# Nanobody mutations at an interface with signal peptidase I

Target, signal peptidase I from Actinomycetes: MAWWIRVTVRGHSMSPTLHDGQRLVARRLRRHPRRGDVIVFRVPDDELPHRIKRVAAVAGDPLPDWLAPALPGLSHVPPGHVAVVGDNPRSQDSRQLGLVDCRDVLGRVPGT

Starting nanobody (VHH) binder: EVQLVESGGGLVQAGGSLRLSCVASGITLSNNDLAWYRQPPGNERDWVATIYKTNTLYADSVKGRFTVSRDNAKNTLYLQMNSLEPEDTATYYCWDDDYRIWGQGTLVTVSS

Modelled complex:
Amino acid sequence: MAWWIRVTVRGHSMSPTLHDGQRLVARRLRRHPRRGDVIVFRVPDDELPHRIKRVAAVAGDPLPDWLAPALPGLSHVPPGHVAVVGDNPRSQDSRQLGLVDCRDVLGRVPGT
Amino acid sequence: EVQLVESGGGLVQAGGSLRLSCVASGITLSNNDLAWYRQPPGNERDWVATIYKTNTLYADSVKGRFTVSRDNAKNTLYLQMNSLEPEDTATYYCWDDDYRIWGQGTLVTVSS
């Protein structure tokens, strides 16, 4: 299995950190993402092959205040999940996408 | 303190060779996922090469000309750069993916 994957950025959700059309290499994760990681992940039934977002919270963290109203009944990020946000303030985040299952994470973009 | 320090950059004529070194202190590089990146003047940081154990991966633009290697006894990552071209002009950075740290960079200038 490849330890790194080649990824092309689609869209503007990580602007200005990453740009539409930018070609990257992402590292396949051996363990769960950490807060602040930029991750590449699948969303089931999404028209795009992958999405790229920043991890705002990890398993065991309290839900961020901006997210908690969208996920009533949860106080903390459950095991095996992370909450995500785009660096572009106009982008979608876990309020629309939900929590990201770590099994859907394809890799992490280093140096971001 | 944990740090990576690159050296070996300089001015070289097209067709020439340089070997870059990245010496780690405060950490052991063995078995870590290590990479070289470069940032051309006025441009984004681009991935160059990755080494993990004995596996290596190269950007298409450097394949066949650059070789990444590691000397665990000296706790040092190397980049051997042959057949240098003006478009290889950049600040070169080493990256340790396990500790998620950058080096300070070493400037390579390739003149025609």

The site combined a hydrophobic surface (target W3, W4, V25 and P110) with basic residues (target R6, R27, R30, R34 and R108) and the target's acidic D37. Initially, the binder's CDR2 loop lay against target W3 and W4, CDR1 reached W4 and R27, and CDR3 faced several of the arginines and the target's C-terminal end. Numbering is sequential along each chain and follows no antibody scheme.

All structures and binding outcomes described here were computational predictions, not measurements. Each step mutated the running best, beginning with the starting binder.

## CDR2 beside target W3 and R30

Relative to the running best, Y52E, N55S and Y58R together were predicted to disfavor complex formation. Binder Y52 had rested against target W3 and hydrogen-bonded to R30, while binder N55 had grazed W3 and binder Y58 had made a backbone hydrogen bond to target R6. The variant could not be placed reliably, so its new contacts were unknown, and it was discarded.

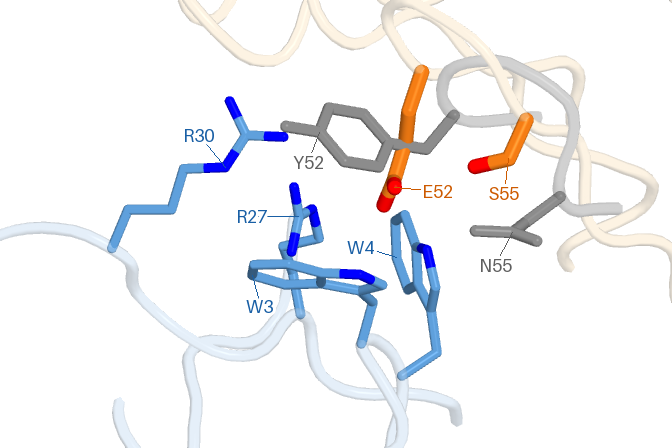
Binder mutations Y52E and N55S near target W3, W4, R27 and R30, with old side chains in gray, new ones in orange and target residues in blue. Dashes in these pictures mark polar contacts in a single prediction; some don't hold up in repeat predictions, and the text doesn't count them.

Carrying Y52G, the binder was expected to attach with about equal firmness. Glycine kept none of the tyrosine's contacts with target W3 and R30, and the salt bridge from binder D98 to R30 also disappeared. These interactions therefore seemed to contribute little on balance. The starting design remained the running best.

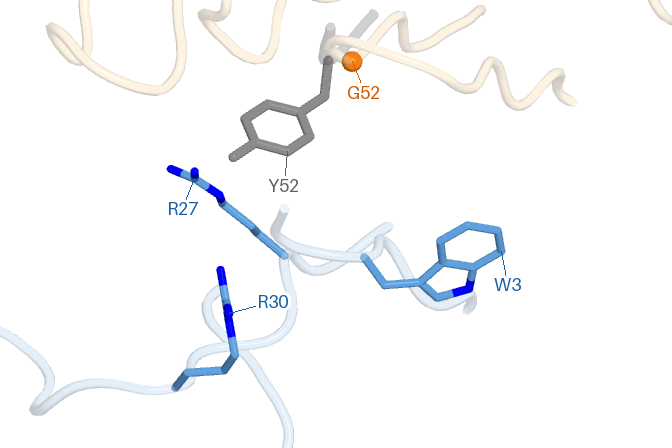
Binder mutation Y52G with target W3, R27 and R30.

## The loops facing the target's arginines

The modelled interaction between the target and the D33I, D97F variant suffered. Both binder aspartates had formed salt bridges with target R27; D97 had also paired with target R108, and D33 had hydrogen-bonded to target W4. No dependable pose emerged, but hydrophobic replacements would plausibly have left those arginines without a countercharge.

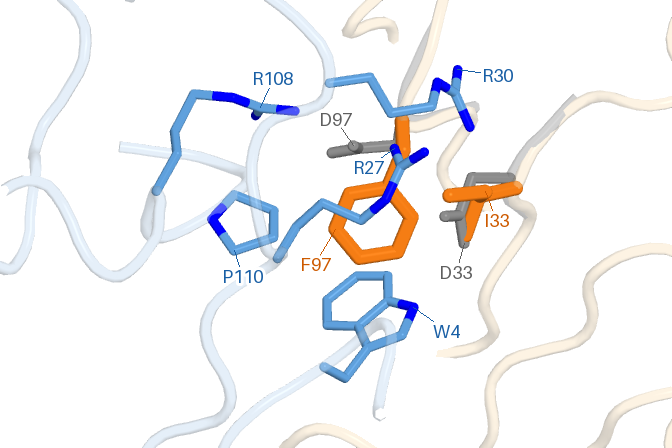
D97F and D33I overlaid on the earlier pose, with target W4, R27, R30, R108 and P110.

Once Y52D, N55F and R100Y were in the sequence, predicted affinity was lower. Besides altering CDR2 next to target W3, this step removed binder R100, which had lain against target R34 and R108 and formed a salt bridge with target D37. Tyrosine would relieve the crowding of positive charges but forfeit that bridge. The variant's placement was uncertain, and the mutations' effects could not be separated.

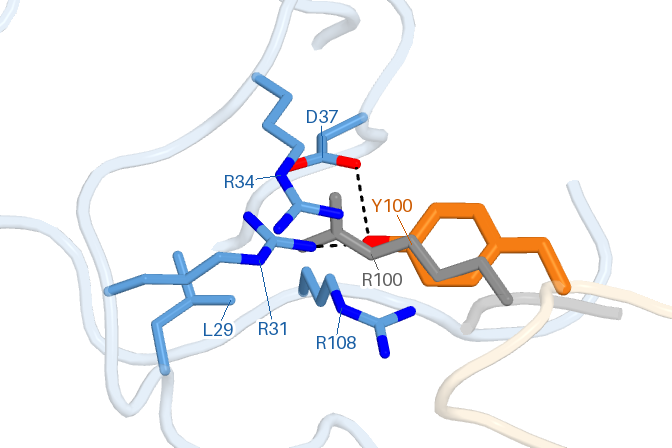
R100Y among target L29, R31, R34, D37 and R108.

Computed binding strength for the T50I, D97N variant was lower than for the running best. Binder T50 had touched target W4, and isoleucine added bulk there. Asparagine preserved the approximate shape of binder D97 without the charge that had paired with target R27 and R108. Lost attraction was a reasonable explanation, although no reliable structure was available to support it.

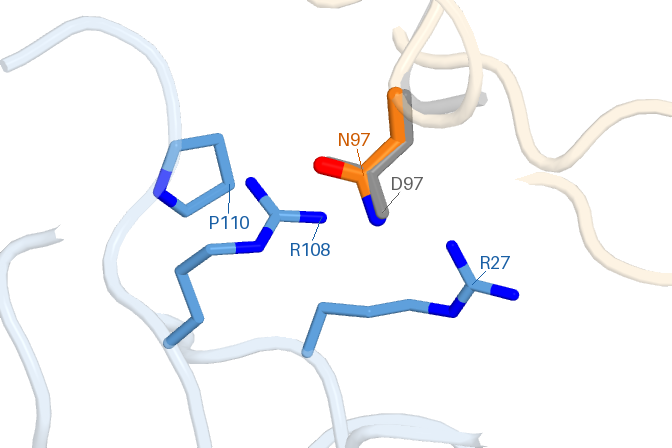
D97N superimposed on the earlier pose, beside target R27, R108 and P110.

Relative to the running best, D97Y, D98E and R100V were predicted to disfavor complex formation. Glutamate retained the charge with which binder D98 had engaged target R30, but the other mutations removed the salt-bridging groups facing target R27, R108 and D37. The variant had no well-defined pose, perhaps because CDR3 had lost much of its charge complementarity.

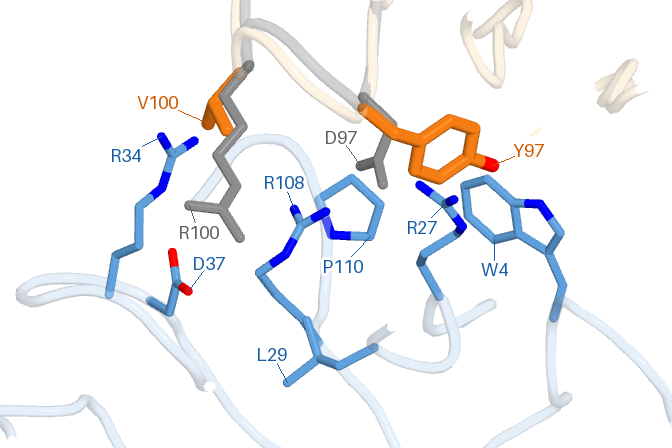
D97Y and R100V on the earlier pose, with target residues including R27, R34, D37 and R108.

Carrying D33N and D98Y, the binder was expected to attach less firmly. These mutations neutralized the binder acids paired with target R27 and R30, respectively, and the resulting contacts could not be established. Because the R30 bridge had been lost at little cost with Y52G, its removal alone seemed an insufficient explanation.

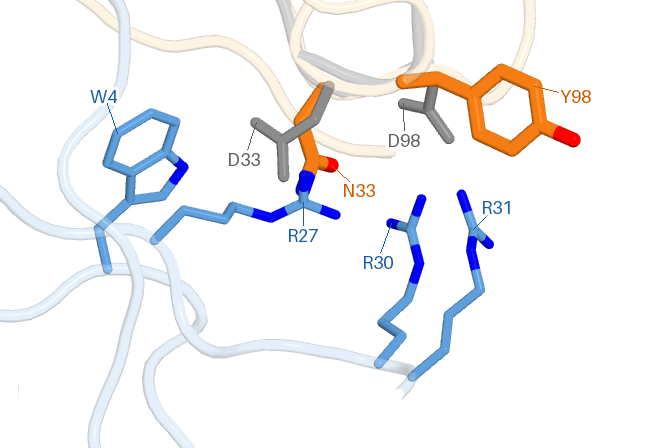
D33N and D98Y overlaid on the earlier pose, near target W4, R27, R30 and R31.

The modelled interaction between the target and the R100F variant suffered. This step isolated binder position 100, and it gave no trustworthy pose. The result suggested that arginine's salt bridge to target D37 and its packing against target R34 and R108 outweighed the repulsion between like charges. The starting design was still the running best.

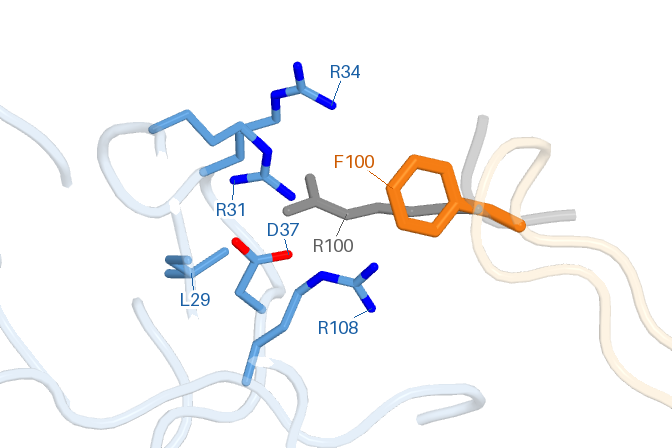
R100F with target L29, R31, R34, D37 and R108.

## Around target W4, D37 and P110

Once Y52A and W95H were in the sequence, predicted affinity was much higher, and this variant became the running best. The binder shifted: A52 lay against target W4, whereas tyrosine had contacted W3 and R30, and H95 only brushed target G111, whereas tryptophan had covered P110 and G111. Binder Y37 gained a hydrogen bond to the backbone of target P110, binder R45 made a backbone hydrogen bond to target Q22, and binder D97 met P110. The salt bridges from binder D97 to target R27 and from binder D98 to target R30 were lost. Smaller side chains may have allowed a better seating, although neither mutation could be credited alone.

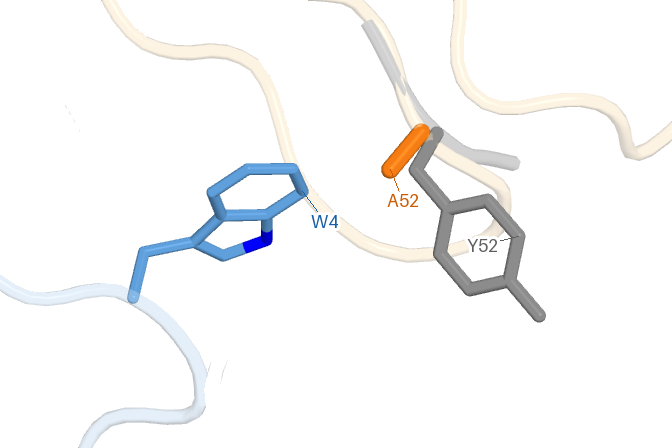
Y52A beside target W4, with the old binder superimposed on the new pose.

Computed binding strength for the R100Q variant was far lower than for the running best. In the shifted pose, binder R100 had still paired with target D37, close to target R34 and R108. Glutamine is long and polar but neutral, and the variant could not be positioned with confidence. Polarity alone apparently did not substitute for arginine's charge and reach.

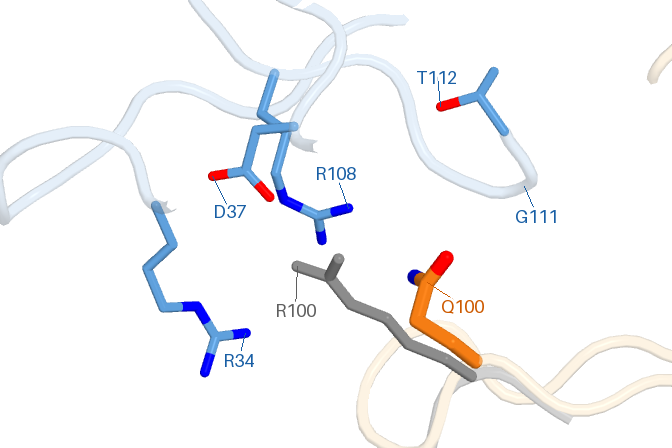
R100Q on the earlier pose, with target R34, D37, R108, G111 and T112.

Relative to the running best, D33G was predicted to favor complex formation, and it was carried forward. Binder D33 had contacted target W4 and formed a salt bridge with target R27; glycine scarcely reached either. However, neighboring binder N32 now packed against and hydrogen-bonded to W4 and made a backbone hydrogen bond to R27, while binder Y37 lost its bond to target P110. Glycine may have provided the room or flexibility for CDR1 to settle closer.

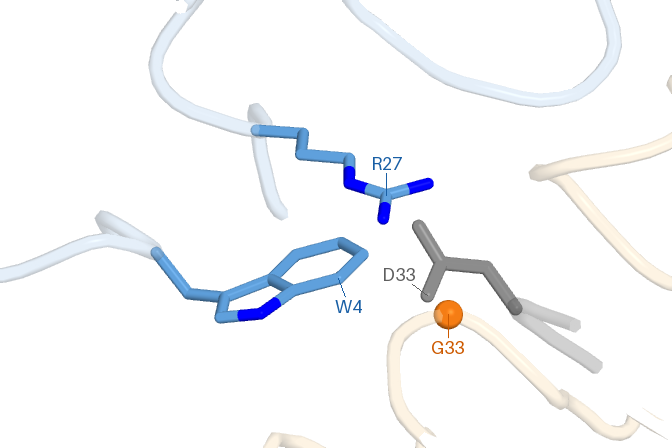
D33G with target W4 and R27.

## The CDR2 face and CDR3

Carrying A52I, L57A and R100W, the binder was expected to attach far less firmly. Binder A52 and L57 had both lain against target W4, and this step enlarged one while shortening the other. It also removed the partner of target D37. No reliable pose was obtained, but the single mutations at binder position 100 suggested that losing arginine could have been sufficient.

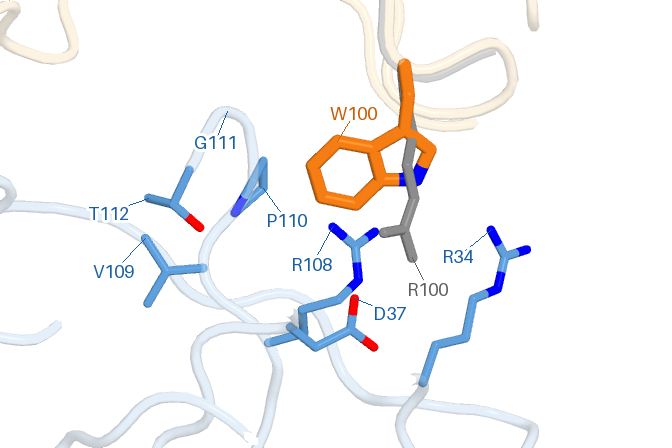
R100W overlaid on the earlier pose, with target R34, D37 and R108 through T112.

The modelled interaction between the target and the L57H, R100L variant suffered greatly. Histidine put a more polar group where binder L57 had met target W4, and leucine at binder position 100 could not pair with target D37. The new contacts were unresolved, and the accompanying loss of arginine obscured any effect of L57H.

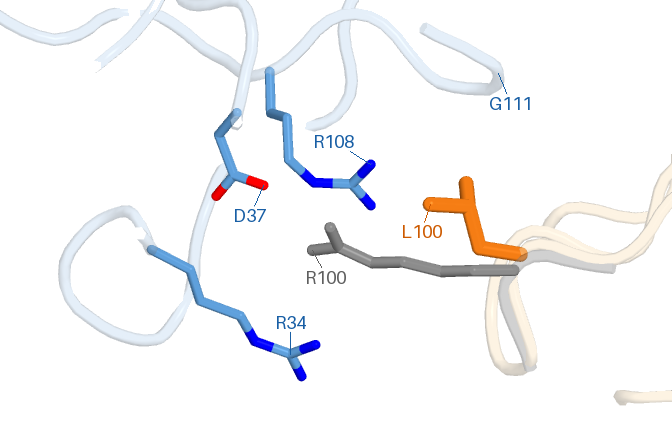
R100L on the earlier pose, near target R34, D37, R108 and G111.

Once G33D, L57A and H95W were in the sequence, predicted affinity was much lower. This step reversed the favorable glycine mutation, trimmed the leucine against target W4, and restored a bulky ring where binder H95 had by then settled against target P110 and G111. Any of these could have contributed, and the variant's position was too uncertain to distinguish among them.

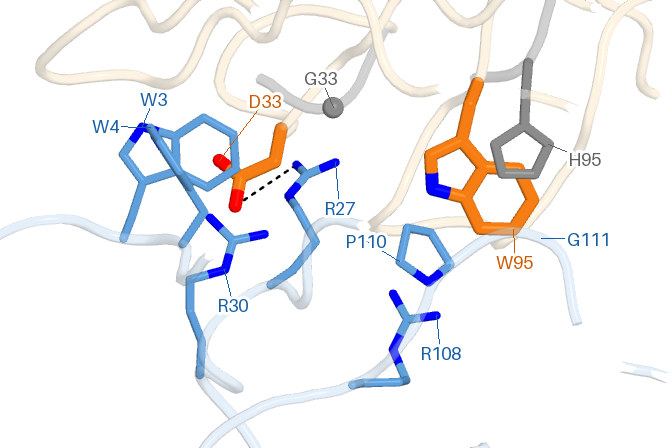
H95W and G33D with target residues including W4, R27, P110 and G111.

Computed binding strength for the A52Y, L57E, H95W variant was far lower than for the running best. Each new side chain nevertheless found a partner: Y52 contacted target W3 and W4, E57 exchanged packing against W4 for a salt bridge with target R6, and W95 covered target P110 and G111. Binder Y37 also regained its hydrogen bond. However, binder N32 lost its hold on W4, binder D97 left P110, and binder K63 approached the like-charged R6. Weaker packing around W4 may have outweighed the added polar contacts.

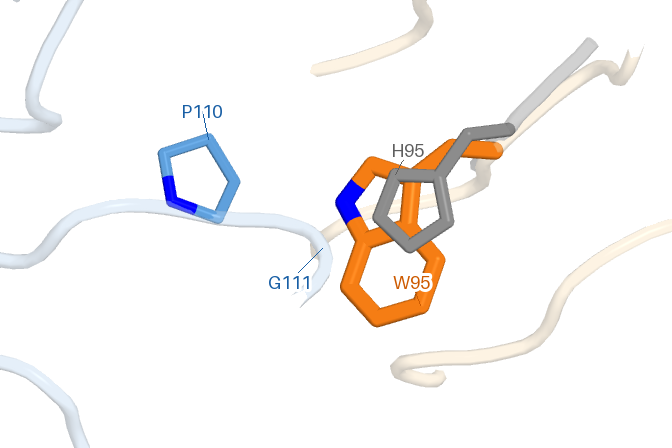
H95W beside target P110 and G111.

Relative to the running best, L57Y, D98Q and R100W were predicted to strongly disfavor complex formation. Binder D98 had by this stage paired with target R27, so the step removed that salt bridge along with the one to target D37, while enlarging the side chain against target W4. No convincing pose resulted, as with every other replacement of binder R100.

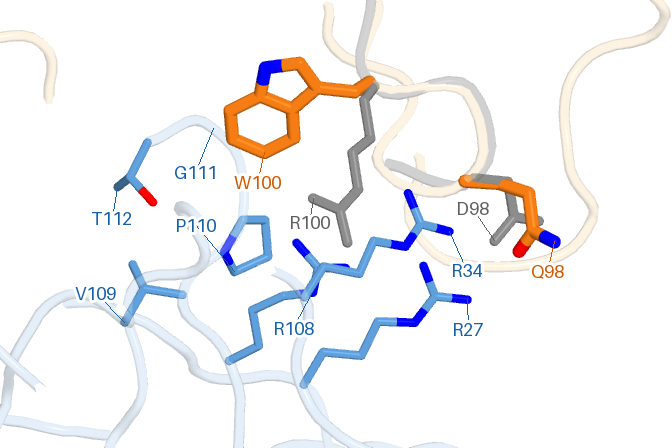
R100W and D98Q superimposed on the earlier pose, with target R27, R34 and R108 through T112.

Carrying T50V, K53E and H95L, the binder was expected to attach more firmly, and all three mutations were kept. Binder V50, similar in size to threonine but lacking its hydroxyl, retained contact with target W4 and added V25, a suitable match for that hydrophobic surface. Binder L95 stayed against target P110 but no longer packed against G111. Binder position 53 made no persistent contact before or after, although glutamate may have suited the site's positive charge from a distance. Binder A35 reached target W4, binder N32 moved onto W3 and now held W4 through a backbone hydrogen bond, and binder E44 lost its packing against target H19. Individual contributions were not isolated.

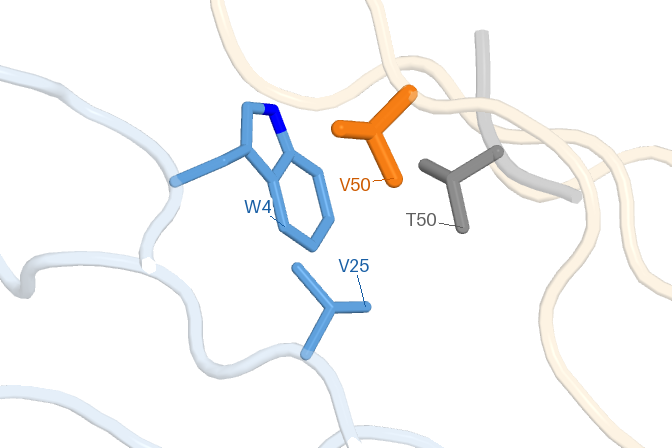
T50V with target W4 and V25.

## The complete interface

The best design overall carried D33G, T50V, Y52A, K53E and W95L. It had a confidently modelled interface and was predicted to bind far better than the starting nanobody.

Final binder sequence: EVQLVESGGGLVQAGGSLRLSCVASGITLSNNGLAWYRQPPGNERDWVAVIAETNTLYADSVKGRFTVSRDNAKNTLYLQMNSLEPEDTATYYCLDDDYRIWGQGTLVTVSS

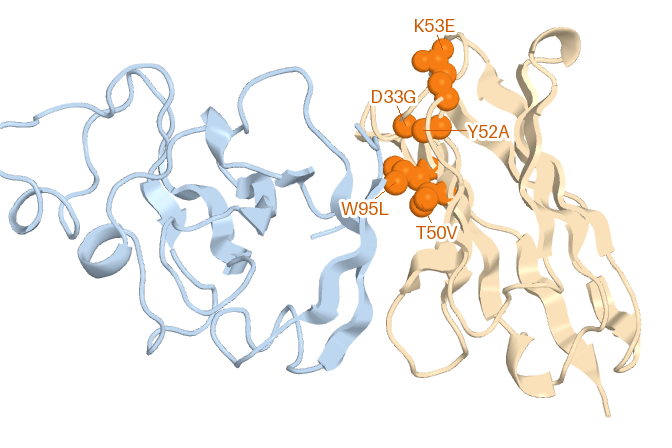
The whole final complex, with the target in pale blue, the binder in pale orange and side chains that differ from the start as orange spheres.

## What the target wants from a binder

The predictions favored compact, largely nonpolar side chains around target W3, W4 and V25, supplied by binder A35, V50, A52 and L57 alongside framework W47. They favored glycine at binder position 33, with neighboring N32 engaging target W3, W4 and R27. Binder T54, N55 and Y58 added hydrogen bonds along the target's N-terminal segment, while binder L95 and W102 covered target P110.

On the charged surface, the predictions favored binder acids opposite target arginines: D97 with R108, D98 with R27 and D60 with R23. The clearest preference was for arginine at binder position 100, opposite target D37, despite the positive charges nearby.

The predictions argued against replacing binder R100 and, on evidence from combined mutations only, against neutralizing D97 or D98, replacing L57, or returning large aromatic residues to positions 52 and 95. They did not favor keeping every salt bridge, since giving up the one at binder position 33 improved predicted binding.